User: The target is ferrous iron transport protein A from Thermoproteota.

Target sequence: MDLGRLVPLVTMRPGQRGRIVILDVGRGKARRLMEMGLLPGETVDVVSNSIGPVVVRVRGIILALGRNVASRIWVEVM

Starting nanobody, numbered sequentially: DVQLQASGGGSVQAGGSLRLSCVASQNIDISYPNGWYRQVPGSQRERVALIVRRRFSYAGSVEGRFTISRDNAKNSIYLQMNNLKPEDSAVYYCRAYFSRAYWGQGTQVTVSS

Structure prediction before any mutation:
């Protein structure tokens, strides 16, 4: 099996799953994202990703992430 | 042409330390995750430690024992490995971005009990 692809969340398509590896954002924003369930090691499912926010599911919760934020979340695609 | 040279491997007793170095022939793009993977024969390469800008990620099995660092002036990425265990034995590969990802040739780490 190939090494997992490590990509920005903003590049993932609906229906893809991945494991969160790095939050490349400021400490305060990283803390807030982690409090909402976006933790390194946690699985994220992409619900929608077109023009607006990237919508994901993590631990059963739906979150909408701005595209700039989603471009700074590194995910290993499953 | 881009080259990544990994070095610093060797044999040590459990509990020992090693420092791996990865030297790039060009400036590394720090806006992408760069760092270290390892592979035991017969298994896939696994992520060990990554650095992007000022953020770090470590595999759970090495957190607290390994430290990744970068020296931009020397185009180098380092892995300080402390309190080594036999299960850390593997070939260690560096991976770095310059427009796309490139791999080094690997350096062997062997930890005996």

Reply: All structures and effects discussed here are computed predictions, and real binding may differ.

User: What happens on changing the binder's tyrosine 97 to tryptophan?

Reply: Tyr97, in CDR3, only grazes the target's Leu6. Predicted binding is essentially unchanged, so the starting design remains the template. Tryptophan finds no lasting contact, which suggests that its larger ring adds little here.

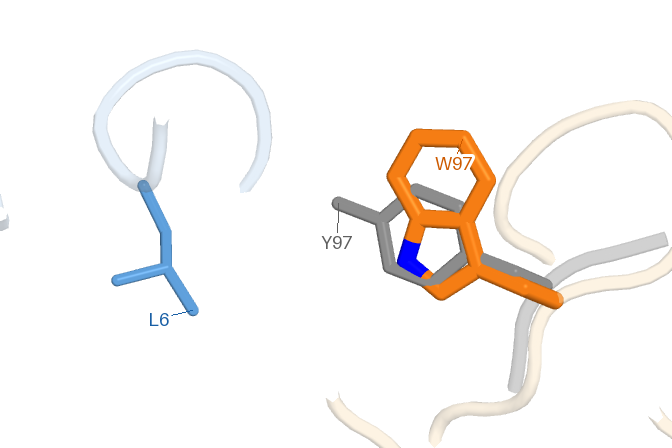
Tyrosine 97 to tryptophan near target Leu6, with the old side chain gray, the new one orange and target residues blue. Each close-up shows one of several predicted models, with close polar atoms joined by dashes; the discussion ignores those that don't recur across predictions.

User: What about leucine 50 to phenylalanine together with tyrosine 97 to asparagine?

Reply: Leu50, in CDR2, brushes the target's Leu6, Val21 and Ile22, while Tyr97 skims Leu6. Predicted affinity rises, and this mutant becomes the template. Phe50 rests against target Val21, and Asn97 has no stable partner. The binder's Tyr32 gains packing and a backbone hydrogen bond with target Leu6, and its Pro33 reaches Ile22. Phenylalanine may fill this hydrophobic patch better, but neither substitution can be credited alone.

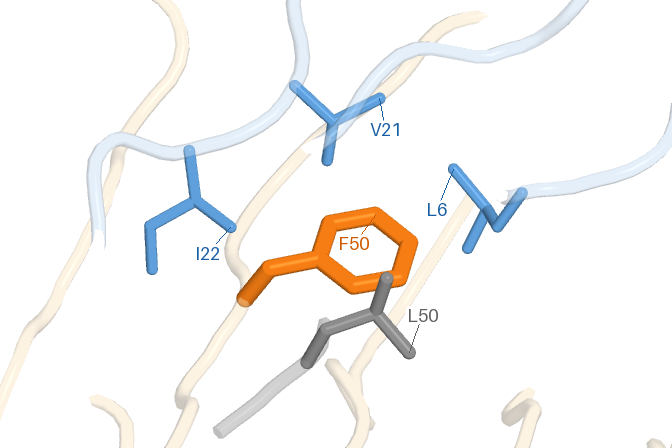
Leucine 50 to phenylalanine, beside target Leu6, Val21 and Ile22.

User: And serine 57 to aspartate?

Reply: Ser57, in CDR2, hydrogen-bonds to the backbone of target Val21 and lies against Ile22. The substitution is predicted to weaken binding greatly. No reliable bound arrangement emerges, so the new contacts are unknown. A charged carboxylate is probably a poor replacement for a small hydroxyl that can donate a hydrogen bond.

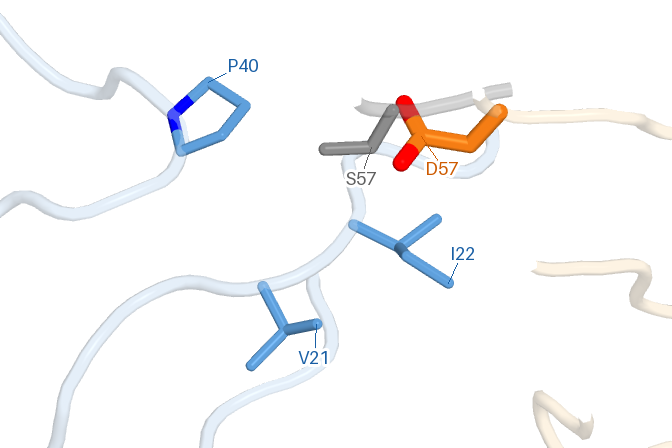
Serine 57 to aspartate, with target Val21, Ile22 and Pro40.

User: How does arginine 55 to glycine fare?

Reply: This CDR2 arginine lies along the target's Asp24 and Val25, hydrogen-bonding to the latter's backbone. The mutant comes out behind in the prediction. Gly55 merely skims target Ile22, Leu23 and Asp24. The binder's Arg54 picks up contacts with Asp24 and Val25, apparently too little to replace the long side chain's hold on that loop.

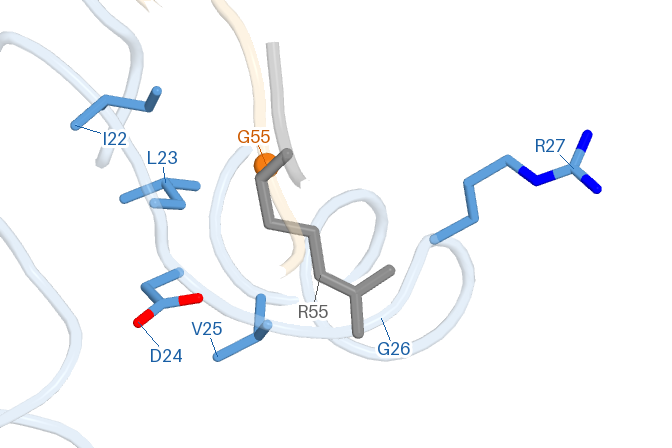
Arginine 55 to glycine, along target residues Ile22 through Arg27.

User: What does alanine 101 to serine do?

Reply: Ala101, in CDR3, has no persistent contact with the target. Predicted binding is improved, and the template now includes the serine. Ser101 meets target Leu3, and the binder's Arg95 gains a salt bridge to target Glu76. The serine may help settle CDR3 where that charge pair can form.

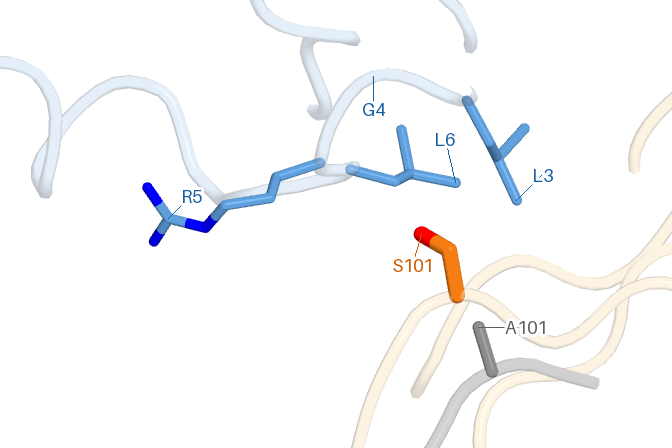
Alanine 101 to serine, near target Leu3, Gly4, Arg5 and Leu6.

User: What follows from serine 57 to isoleucine?

Reply: Ser57 still bonds to the target's Val21 backbone and touches Ile22. Predicted affinity falls sharply. Isoleucine keeps the Ile22 contact but loses the hydrogen bond, and the binder shifts, breaking the bond between its Tyr37 and target Glu76. Together with the aspartate result, this points to a need for a small hydrogen-bond donor.

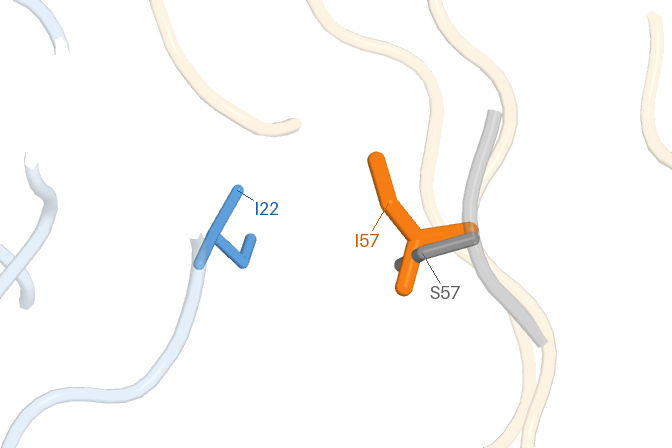
Serine 57 to isoleucine near target Ile22, with the old binder superimposed on the new pose.

User: And serine 31 to tryptophan?

Reply: Ser31, in CDR1, makes only glancing contact with target Trp74. This mutant comes out far behind in the prediction. The binder cannot be placed with confidence. The bulky indole might disturb CDR1, but there are no contacts to confirm that.

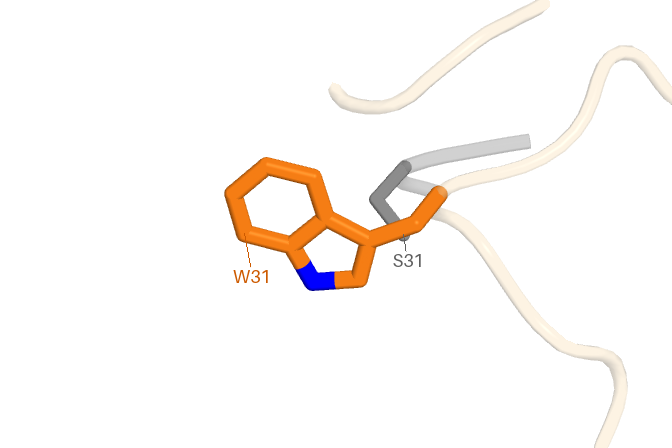
Serine 31 to tryptophan, with no target residue near enough to show.

User: What about pairing tyrosine 32 to arginine with isoleucine 51 to phenylalanine?

Reply: Tyr32, in CDR1, leans on target Trp74, and Ile51, in CDR2, grazes target Ile22. Predicted binding is greatly reduced. Both new residues keep those contacts, yet the binder's Pro33, Tyr37 and Phe50 lose interactions with target Ile22, Glu76 and Val21, respectively. The disturbance seems to spread across the interface, though either substitution could be responsible.

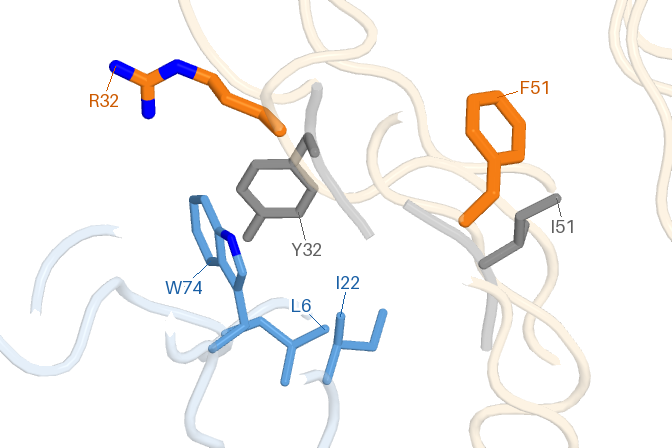
Tyrosine 32 to arginine and isoleucine 51 to phenylalanine, with target Leu6, Ile22 and Trp74.

User: How about isoleucine 51 to tryptophan on its own?

Reply: Ile51 has just that light touch on target Ile22. Predicted affinity falls steeply. Trp51 holds no target residue, and the binder again loses Pro33's contact with Ile22 and Tyr37's bond to Glu76, although its Arg47 gains a salt bridge to that glutamate. Position 51 probably supports the binding surface, which a large ring may distort.

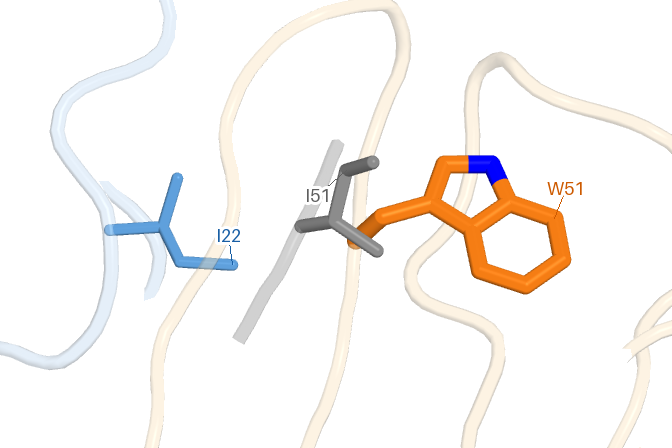
Isoleucine 51 to tryptophan, beside target Ile22.

User: What comes of valine 52 to arginine?

Reply: Val52, in CDR2, sits against the target's Ile22 and Asp24. The change is predicted to weaken binding substantially. Arg52 touches target Ile22 and Trp74 and forms a salt bridge with Asp24, while the binder's Arg53 loses its own bridge to that aspartate. The new arginine seems to displace its neighbor, adding bulk and charge without a net gain.

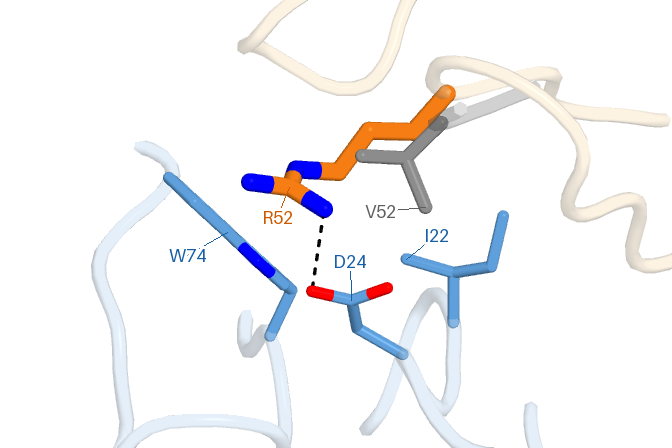
Valine 52 to arginine, among target Ile22, Asp24 and Trp74.

User: And tyrosine 32 to valine?

Reply: The tyrosine rests on target Trp74. Predicted binding is reduced. Valine touches Trp74 too, so the contacts alone do not explain the drop.

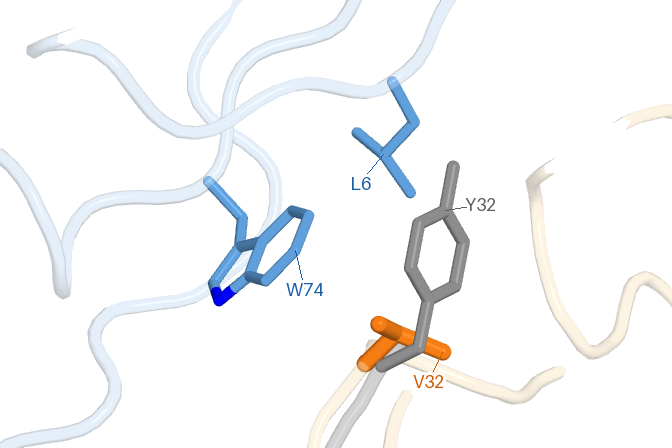
Tyrosine 32 to valine, near target Leu6 and Trp74.

User: What is the effect of arginine 95 to tyrosine?

Reply: Arg95, in CDR3, contacts the target's Leu3 and Leu6, hydrogen-bonds to the Gly4 backbone and forms a salt bridge with Glu76. The mutant comes out behind in the prediction. Tyrosine retains only the Leu6 contact, presumably because a neutral ring can supply packing but cannot reproduce arginine's charged, branching tip.

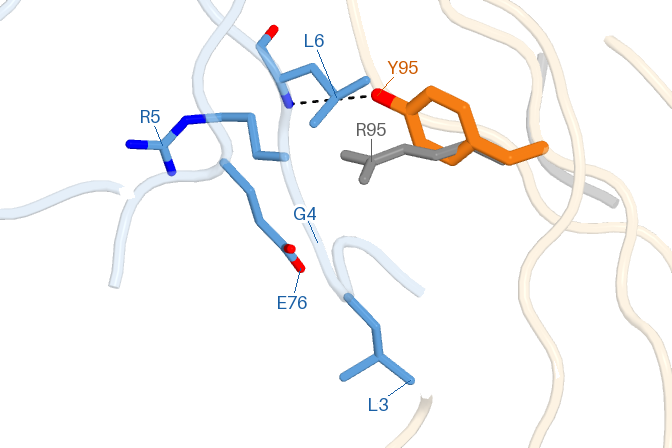
Arginine 95 to tyrosine, with target Leu3 through Leu6 and Glu76.

User: What if proline 33 to arginine is combined with arginine 55 to glycine?

Reply: Pro33, in CDR1, nestles among the target's Leu6, Ile22 and Trp74. Arg55 spans target Ile22, Asp24 and Val25 and bonds to the Val25 backbone. Predicted affinity falls a long way, and no dependable pose is found. Glycine was already unfavorable in an earlier template, and a charge in proline's hydrophobic niche may add to the harm, though that substitution is not tested alone.

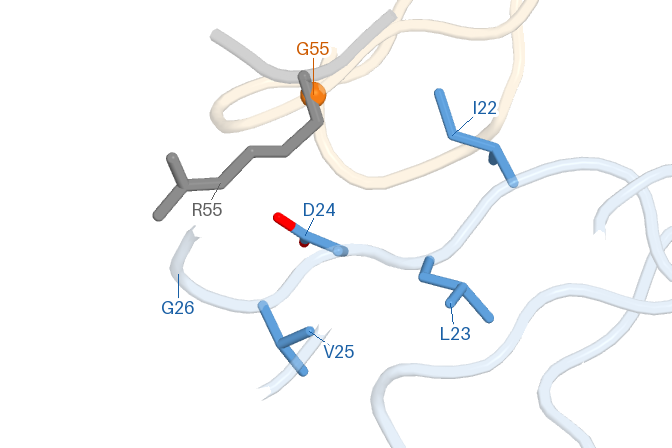
Arginine 55 to glycine near target Ile22 through Gly26, with the mutant superimposed on the earlier design's pose.

User: And arginine 55 to valine?

Reply: Arg55 starts with the same hold on target Ile22, Asp24 and Val25. Predicted binding is severely reduced. Valine contacts only Ile22. Like glycine, it appears to lack the reach and side-chain hydrogen bonding that this target loop favors.

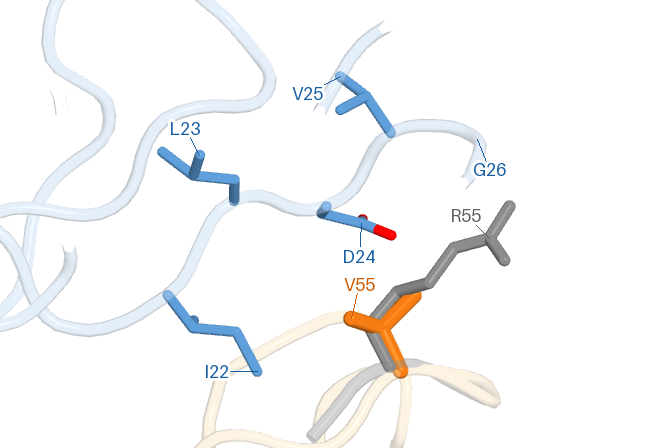
Arginine 55 to valine, along target Ile22 through Gly26.

User: How does phenylalanine 56 to tryptophan turn out?

Reply: Phe56, in CDR2, scarcely reaches target Ile22. The mutant comes out well behind in the prediction. Tryptophan makes the same faint contact, and nothing in the other contacts accounts for so large a loss.

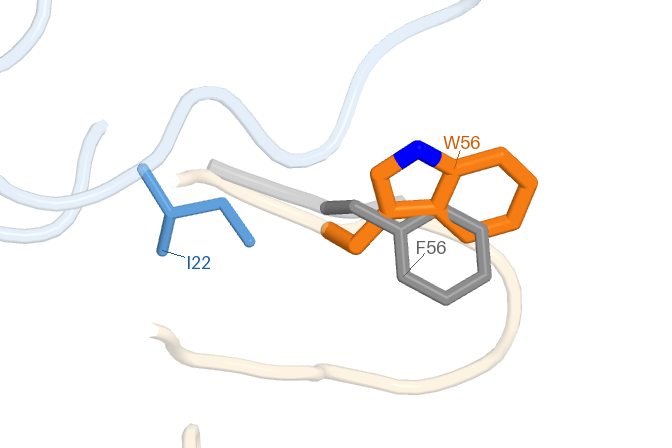
Phenylalanine 56 to tryptophan, near target Ile22.

User: What about tyrosine 32 to glycine?

Reply: In the template, Tyr32 lies against target Trp74. Removing its side chain is predicted to weaken binding. Glycine hardly meets Trp74, and the binder's Pro33 loses target Ile22. Since valine also falls short, the tyrosine may offer broader packing or help shape CDR1.

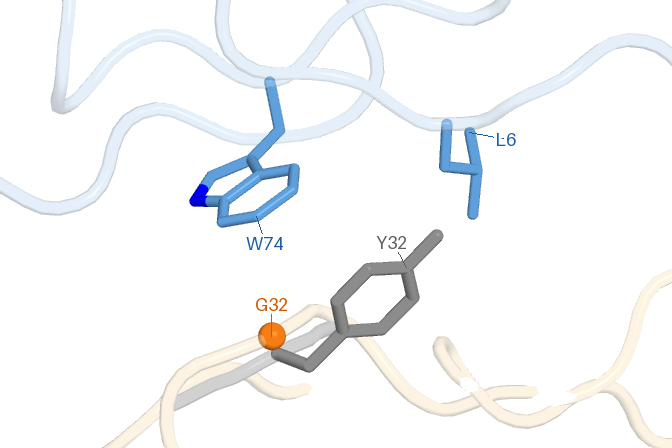
Tyrosine 32 to glycine, beside target Leu6 and Trp74.

User: And asparagine 34 to arginine?

Reply: Asn34, in CDR1, makes no sustained contact with the target. The substitution is predicted to strengthen binding and joins the template. Arg34 has no regular target partner either, so its effect is probably indirect. The binder's Phe50 now also meets target Leu6 and Ile22, and its Asn97 hydrogen-bonds to the Leu6 backbone. These gains may outweigh Tyr32 leaving target Trp74 and Pro33 leaving target Ile22.

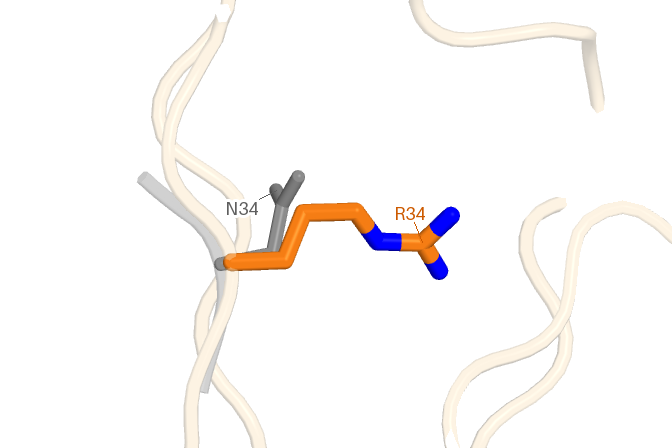
Asparagine 34 to arginine, with no target residue close enough to draw.

User: Which design is best overall?

Reply: It carries asparagine 34 to arginine, leucine 50 to phenylalanine, tyrosine 97 to asparagine and alanine 101 to serine. Its predicted binding is greatly improved over the start, and its interface is modelled with confidence.

Final sequence: DVQLQASGGGSVQAGGSLRLSCVASQNIDISYPRGWYRQVPGSQRERVAFIVRRRFSYAGSVEGRFTISRDNAKNSIYLQMNNLKPEDSAVYYCRANFSRSYWGQGTQVTVSS

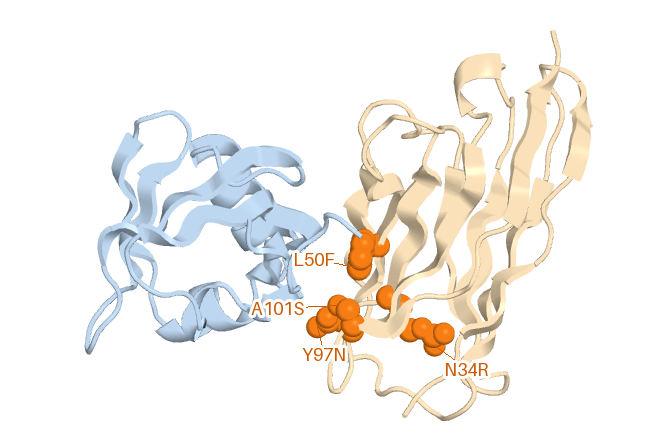
The whole final complex, with the target pale blue, the binder pale orange and side chains that differ from the start as orange spheres.

User: What does this target want from a binder?

Reply: The predictions favor nonpolar cover for the target's Leu6, Val21, Ile22 and Trp74, supplied by the binder's compact Pro33 and Val52 and aromatic Phe50. The framework residues Tyr37, Arg45 and Trp103 gather around target Leu3.

They also favor well-placed polar groups around that patch. The binder's small Ser57, long Arg55, Arg95 and Asn97 bond to the target backbone at Val21, Val25, Gly4 and Leu6, respectively. Target Asp24 pairs with binder Arg53, and target Glu76 with binder Arg95 and Tyr37.

The predictions disfavor replacing Ser57, Arg55 or Arg95, shrinking Tyr32, crowding Arg53 with an arginine at position 52, and putting tryptophan at binder positions 31, 51 or 56. A residue with little target contact can still change predicted affinity in either direction, as positions 34 and 51 show.